Substitutions in a nanobody against bacterial methionine--tRNA ligase

The target was a bacterial methionine--tRNA ligase, possibly a single domain of it: MITIDDFSKVEFKVGTVLEAEEVPGSDKLIKQIVDFGDEKRQILSGIKQWYKPKQLTGKQFVYVTNLEPRTMMGLQSQGMLLCADGKKPIPLKPSSKVPPGSKIR

The starting nanobody, numbered sequentially along the chain: QVQLVESGGGLVQAGGSLRLSCVVSGSISSDTETGWYRQAPGKQRELVAAISSDGRTNYVDSVKGRFTISKDNAKKTVYLQMNSLKPEDTADYFCNLIIFGFYIQDVWGQGTQVTVSS

In silico complex, binder last:
Amino acid sequence: MITIDDFSKVEFKVGTVLEAEEVPGSDKLIKQIVDFGDEKRQILSGIKQWYKPKQLTGKQFVYVTNLEPRTMMGLQSQGMLLCADGKKPIPLKPSSKVPPGSKIR
Amino acid sequence: QVQLVESGGGLVQAGGSLRLSCVVSGSISSDTETGWYRQAPGKQRELVAAISSDGRTNYVDSVKGRFTISKDNAKKTVYLQMNSLKPEDTADYFCNLIIFGFYIQDVWGQGTQVTVSS
């Protein structure tokens, strides 16, 4: 069991994917440029096996935004796309369009 | 847990060759991507070469045709063959492993120095 204080340590935001592309030399990673309203971030996600970049562009998803940045295949990743895990990862979306950077509670 | 140990660095004259090795120890999943990075004094670490889980390779333009990345899965070792070395290749060289499990993990080695004298 976690407390509300524990839950509050994670920052979740809705982001809009402005651009997406495959990562050279990777068969796992898709790079996204994600709009969070007051900033844009580069985020890498291990979903290439199931998705093409064009399926992500223009869409909104839920991201964790306060993880330590990571270097993958020479690129920085400044967030984590949240997915329902199963036979394939299904990215989480808001049920309706919201402003980029909308906080999640 | 998972550790990377680089070896094979040293001092070499321009035009010479070196082969770097990166030995992976510990238990890992089969879904990994590996890269060699380098960092010259006062500069940011940059990707030099990468090899995907299915064997596809990628190189930065400055090393294409001179460097070759390869792996031996049985030995859990990734190699960087460096030919036609130039003084500009002088740097610390680092191995990186990306493990695609439930969460993505990245692991770095401690590096091996390559010095190319003119």

All the complexes here were modelled and all the binding outcomes predicted from them, with nothing measured.

The first step put tryptophan in place of Ile98 and glutamate in place of Phe100, both in the binder's CDR3. Ile98 had rested on the target's Met72 and Met73, and Phe100 on its Lys28 and Leu29. The variant showed a large loss in predicted affinity. It had no reliable pose, and either the added bulk or the charge beside a leucine could have been responsible.

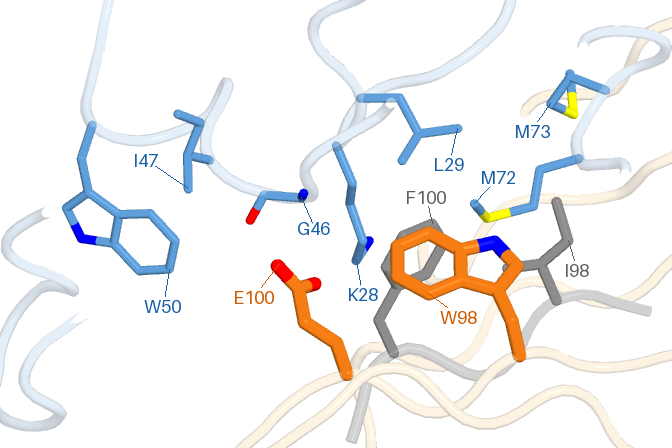
Tryptophan at 98 and glutamate at 100 near the target's Lys28, Leu29, Met72 and Met73, with old side chains gray, new ones orange and target residues blue. Only one of the repeated predictions is pictured each time, with dashes for its possible hydrogen bonds; the text goes by what most predictions agree on, which may be fewer bonds.

Step two put arginine in place of both Gln105 and Asp106 in CDR3. Both had grazed the target's Arg70, and Asp106 also its Thr71. The pair is worth noting because it severely impaired predicted binding. No dependable complex emerged, plausibly because two new positive charges faced Arg70.

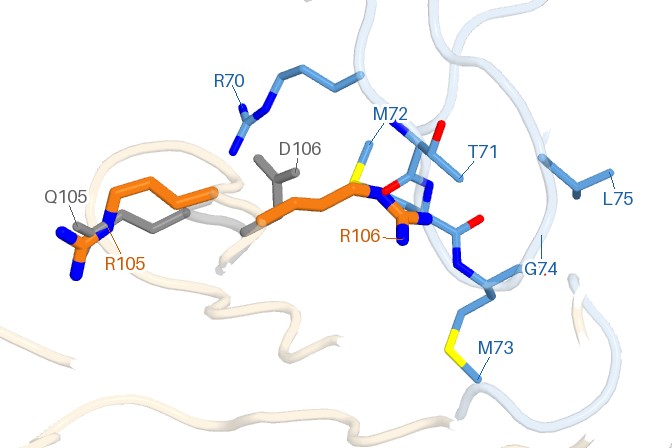
Arginines at 105 and 106, overlaid on the earlier design, near the target's Arg70 and Thr71.

Next came leucine in place of Glu33 in CDR1, with methionine in place of Phe100, the binder's contact with Lys28 and Leu29. Glu33 had hydrogen-bonded to the target's Ser26 and Asp27 backbone while lying against Lys28 and Met73. This was likely a setback for binding. The binder moved, setting Leu33 on the target's Leu18 and Glu19 and Met100 on the target's Ile33. Losing the glutamate's hydrogen bonds may have freed it, though this step could not separate the substitutions.

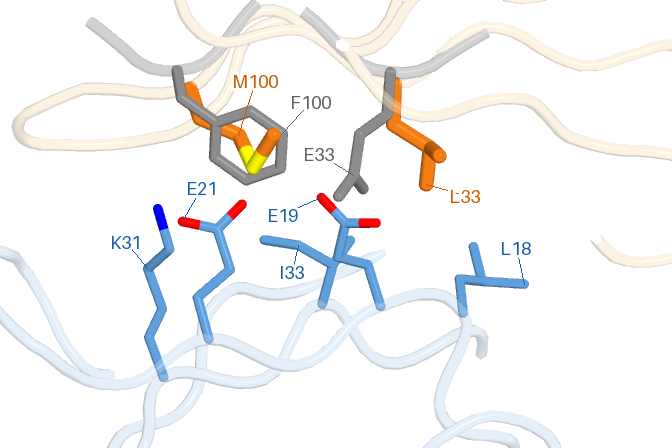
Leucine at 33 and methionine at 100, with the binders overlaid, near the target's Leu18, Glu19 and Ile33.

Step four put serine in place of Asp106, which had only brushed the target's Arg70 and Thr71. In the best design so far, still the starting one, this seemed unfavorable to predicted binding. Ser106 just reached Thr71, while the binder's Phe100 gained contact with the target's Gly46. The aspartate may have offered a useful attraction to Arg70 even without close contact.

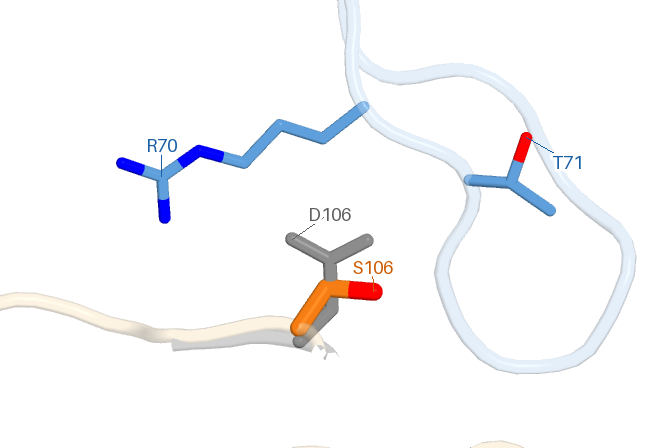
Serine at 106 beside the target's Arg70 and Thr71.

Step five combined glutamine in place of Asn58, a CDR2 residue touching the target's Pro24, with asparagine in place of Phe100, which lay on Lys28 and Leu29. Following these substitutions, the binder was predicted to bind far more weakly. Its placement became uncertain. A small amide would be a poor stand-in for a ring against leucine, but Gln58 may have contributed too.

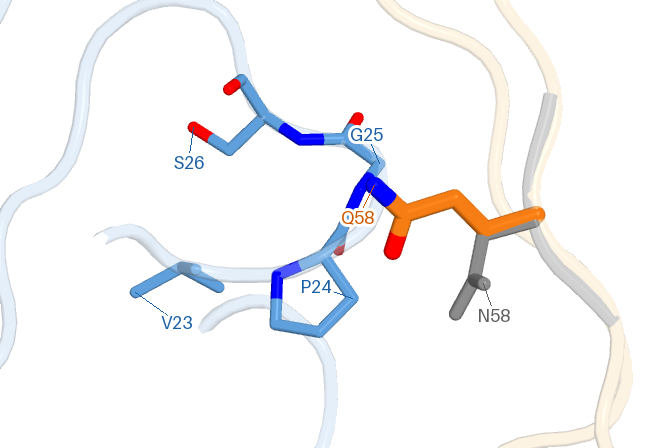
Glutamine at 58, overlaid on the earlier design, near the target's Pro24 and Gly25.

Step six put aspartate in place of Ser53, a CDR2 hydrogen-bond partner of the target's Asp27. Our calculations indicated that this disfavored complex formation. Asp53 made no lasting contact, and the binder's Asp54 lost its packing on Asp27. The binder's Ser52 and Arg56 gained a hydrogen bond and a salt bridge to Asp27, but these apparently did not offset crowding another carboxylate near it.

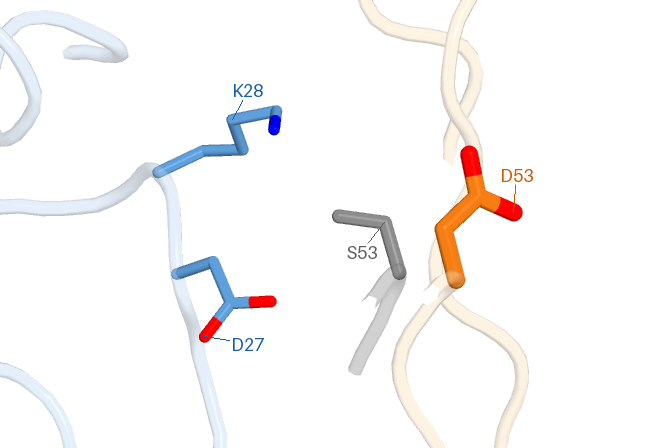
Aspartate at 53 near the target's Asp27 and Lys28.

Next door, step seven put tyrosine in place of Ser52, which sat at the edge of contact with the target's Gly25, Ser26 and Asp27. Predicted affinity fell sharply. The model gave no trustworthy pose, suggesting that there was no room for a ring so close to this target loop.

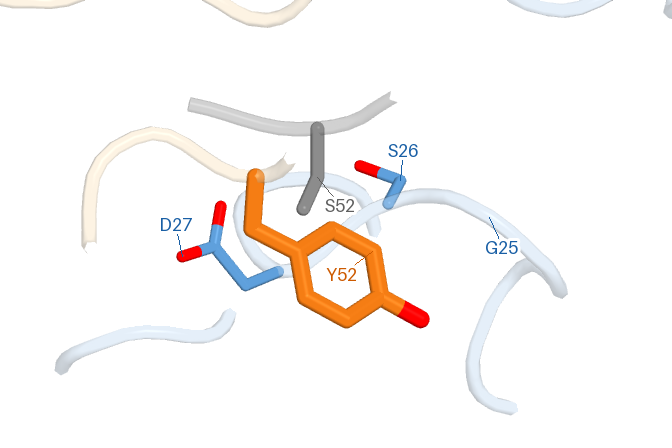
Tyrosine at 52 beside the target's Gly25, Ser26 and Asp27.

Step eight paired glutamate in place of Ala50, a CDR2 residue resting on the target's Met73, with leucine in place of Phe100, the partner of Lys28 and Leu29. What stood out was how badly this impaired predicted binding. No convincing complex formed. A charge against methionine and the loss of the aromatic ring were both possible causes.

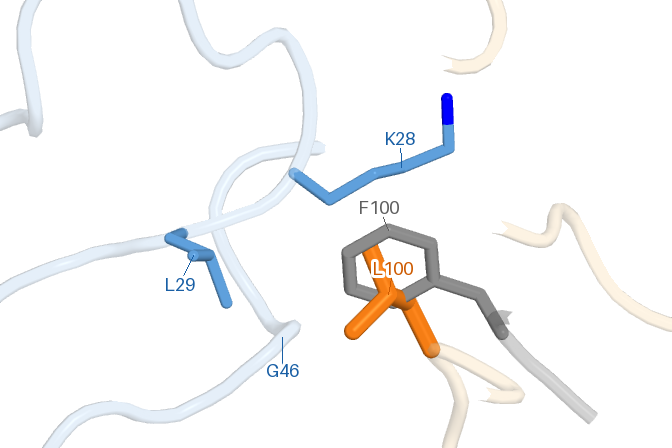
Leucine at 100 near the target's Lys28, Leu29 and Gly46.

Step nine put tyrosine in place of Phe100, again changing the side chain on the target's Lys28 and Leu29. This was likely an improvement in binding, and the variant became the best design so far. Tyr100 lay on the same two residues. Keeping the ring presumably preserved that packing, but no new contact at this position explained the gain.

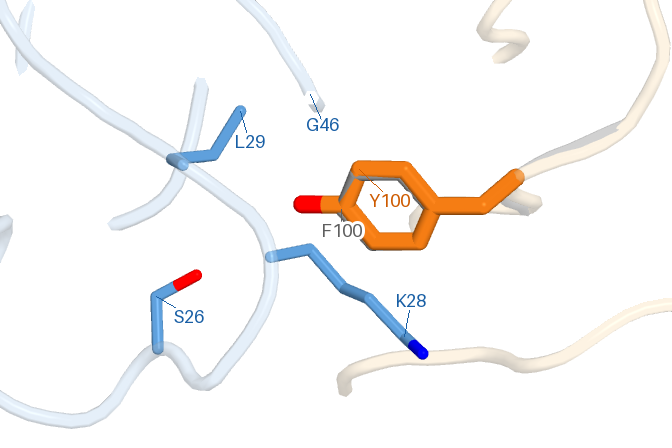
Tyrosine at 100 near the target's Ser26, Lys28 and Leu29.

With Tyr100 carried forward, step ten put leucine alone in place of Glu33, which had bonded to the target's Ser26 and Asp27 backbone and touched Lys28 and Met73. In this design the substitution appeared strongly unfavorable to predicted binding. The binder shifted again, with Leu33 on the target's Leu18 and Glu19. Leucine alone was thus enough to change the pose, probably because it could not supply those hydrogen bonds.

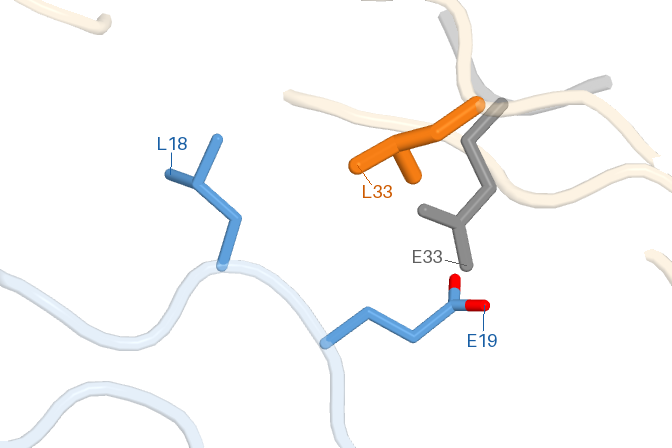
Leucine at 33, with the binders overlaid, beside the target's Leu18 and Glu19.

Step eleven revisited serine in place of Asp106, which in the Tyr100 design formed a salt bridge with the target's Arg70. After the substitution, the binder was expected to bind more weakly. Ser106 only skimmed Thr71, and the binder's Leu47 came off the target's Met73. The salt bridge had apparently been given up with nothing to replace it.

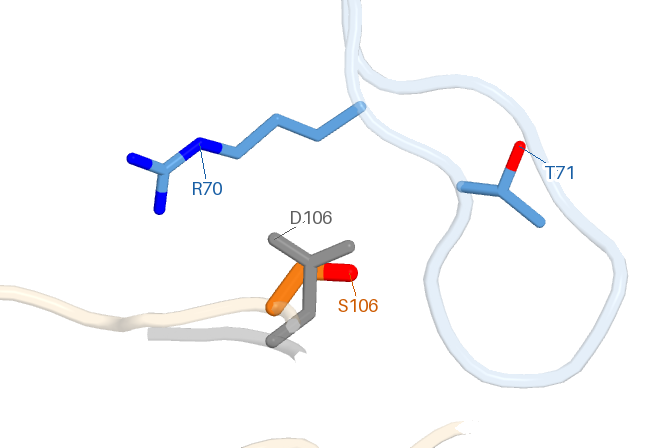
Serine at 106 near the target's Arg70 and Thr71.

Step twelve put aspartate in place of Tyr100, the ring lying on the target's Lys28 and Leu29. The calculations indicated that this strongly disfavored complex formation. The binder had no well-defined position. An acid might look attractive beside lysine, but this site seemed to need a broad surface against leucine and the lysine's hydrocarbon stem.

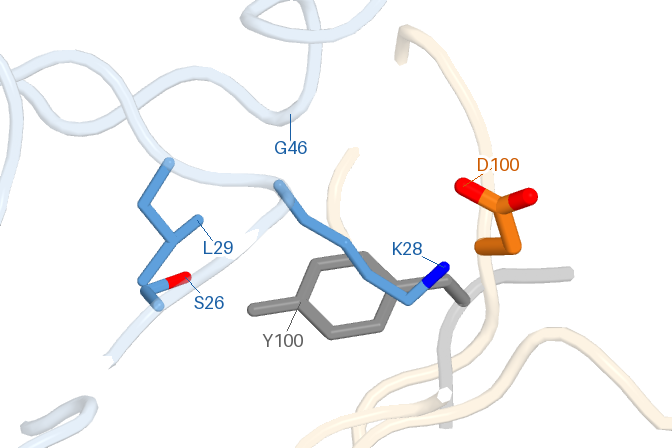
Aspartate at 100 near the target's Lys28 and Leu29.

Step thirteen put lysine in place of Asp54 in CDR2. Asp54 had touched the target's Asp27 and hydrogen-bonded to it through its own backbone, bringing two negative charges close. The variant gained predicted affinity and became the best design so far. Lys54 kept both contacts, the binder's Ser52 gained a hydrogen bond to Asp27, and its Arg56 gained a salt bridge there, although Leu47 and Ile98 lost the target's Met73. Lys54 formed no salt bridge itself, so relief of repulsion was the likelier reason.

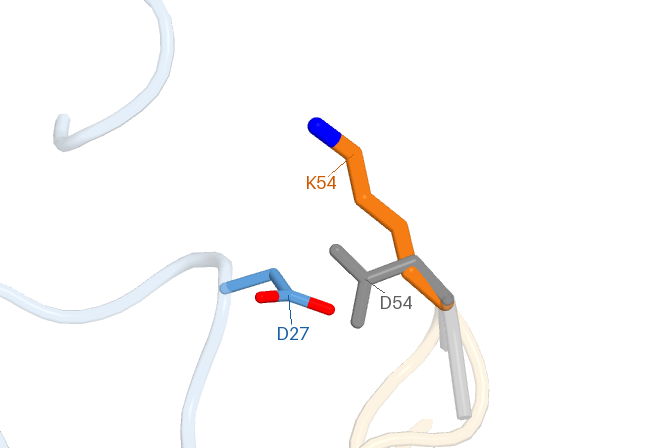
Lysine at 54 beside the target's Asp27.

With Tyr100 and Lys54 retained, step fourteen put asparagine in place of Phe102, a CDR3 residue lying against the target's Asp85. This deserves a look because it impaired predicted binding. Asn102 hardly reached Asp85, though the binder's Ile98 regained the target's Met73. The ring's size probably mattered more than a polar match to the aspartate.

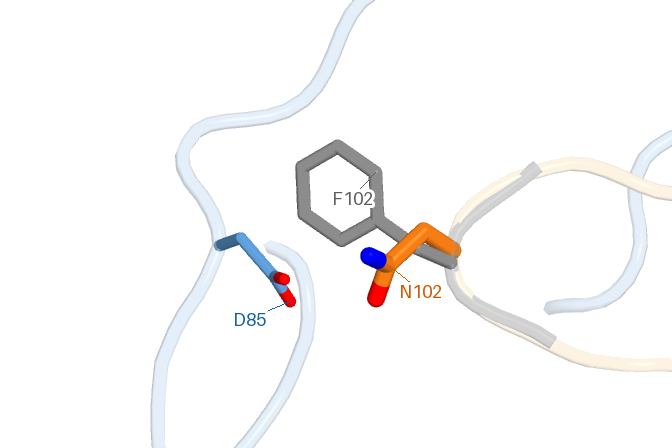
Asparagine at 102 near the target's Asp85.

Step fifteen put methionine in place of Glu33, the binder's link to the target's Ser26, Asp27 backbone, Lys28 and Met73. This was likely a major setback for binding. No reliable pose was found. Methionine has about the reach of glutamate, so, as with leucine, the missing carboxylate was the probable cause.

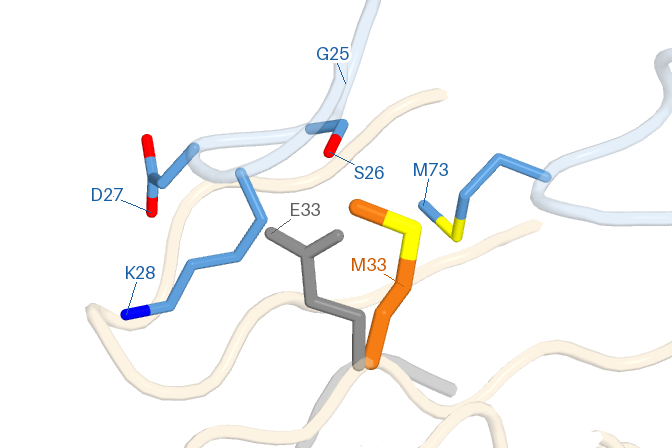
Methionine at 33, overlaid on the earlier design, near the target's Ser26, Asp27, Lys28 and Met73.

Step sixteen put threonine in place of Ala50, which rested on the target's Met73. In the best design so far, this seemed inconsequential for predicted binding, and alanine was kept. Thr50 still touched Met73, and the binder's Asp106 gained packing on the target's Arg70. There was apparently room for a slightly larger neutral side chain, but little benefit.

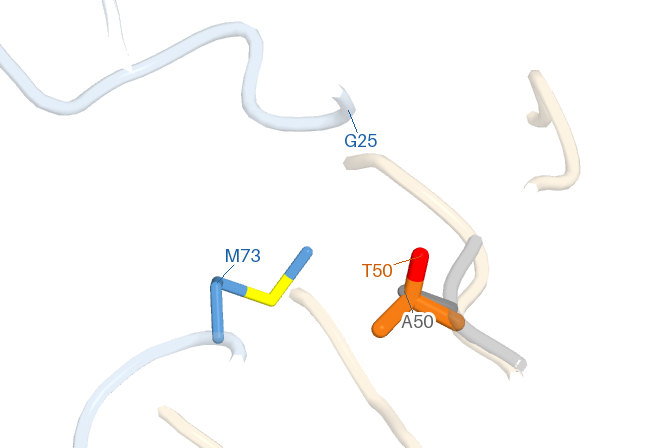
Threonine at 50 beside the target's Gly25 and Met73.

Step seventeen combined valine in place of Ile98, then touching the target's Met72, with serine in place of Asp106, the salt-bridge partner of Arg70. With both in place, the binder was predicted to bind more strongly, making this the best design so far. Val98 kept Met72, while Ser106 lay against Arg70 and hydrogen-bonded to the Thr71 backbone. Serine alone had twice lowered predicted binding without making that bond, so the smaller valine may have let CDR3 settle closer. Valine was never tried alone, and Lys54 had arrived since those steps, so neither substitution could take the credit.

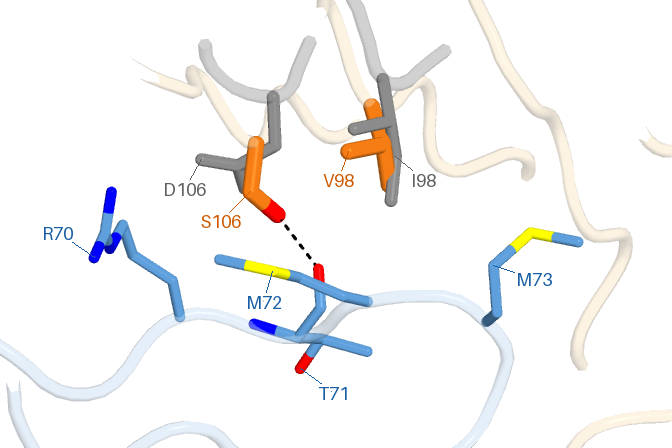
Valine at 98 and serine at 106 near the target's Arg70, Thr71 and Met72.

Building on that design, step eighteen put arginine in place of Ala50, still against the target's Met73. Our calculations indicated that this heavily disfavored complex formation. Arg50 kept that contact and hydrogen-bonded to the backbone of the target's Pro24 and Met73. The binder's Asp31 gained packing on Lys28, while its Ser106 lost packing on Arg70. The contacts did not explain so large a drop, though a long, charged side chain may have been costly to bury.

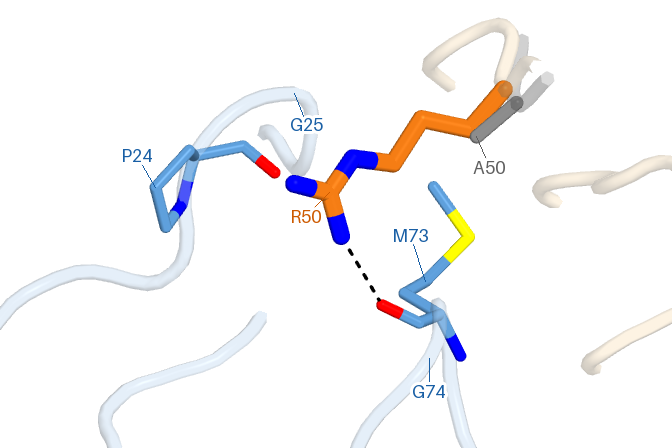
Arginine at 50 near the target's Pro24, Met73 and Gly74.

The best design overall came from step seventeen and carried Lys54, Val98, Tyr100 and Ser106. Its interface was modelled with confidence, and its predicted binding was far better than at the start: QVQLVESGGGLVQAGGSLRLSCVVSGSISSDTETGWYRQAPGKQRELVAAISSKGRTNYVDSVKGRFTISKDNAKKTVYLQMNSLKPEDTADYFCNLVIYGFYIQSVWGQGTQVTVSS

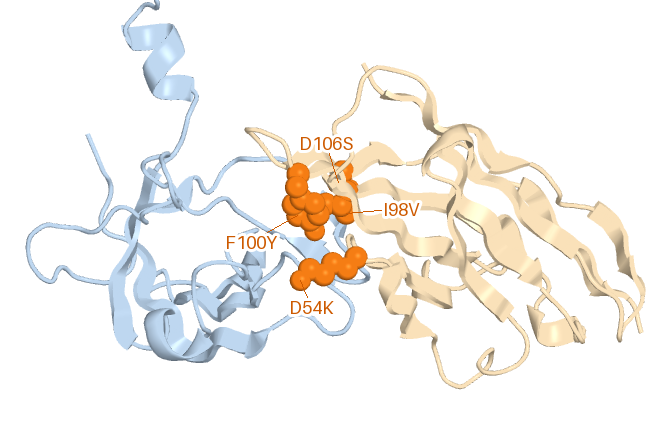
The whole final complex, with the target pale blue, the binder pale orange and side chains that differ from the start as orange spheres.

The predictions favored a binder that held two stretches of the target. Along the target's Ser26 to Leu29, they favored glutamate at binder position 33 for its hydrogen bonds and an aromatic ring at 100, with tyrosine ahead of phenylalanine. The target's Asp27 was best served by serines at 52 and 53, lysine at 54 and Arg56, while the binder's Asp31 paired with Lys28.

Along the target's Arg70 to Gly74, the models favored a small neutral residue at binder position 50 and a modest aliphatic one at 98. Position 106 suited aspartate for a salt bridge to Arg70, or serine in the design with Val98 and Lys54. The binder's Tyr37, Leu47, Ile104 and Trp108 also contacted this stretch but were never varied. Against the target's Asp85, phenylalanine at 102 did better than asparagine.

The predictions argued against hydrophobic replacements at 33, acids at 53, 54 or 100, a bulky ring at 52, a long charged side chain at 50, and paired arginines at 105 and 106.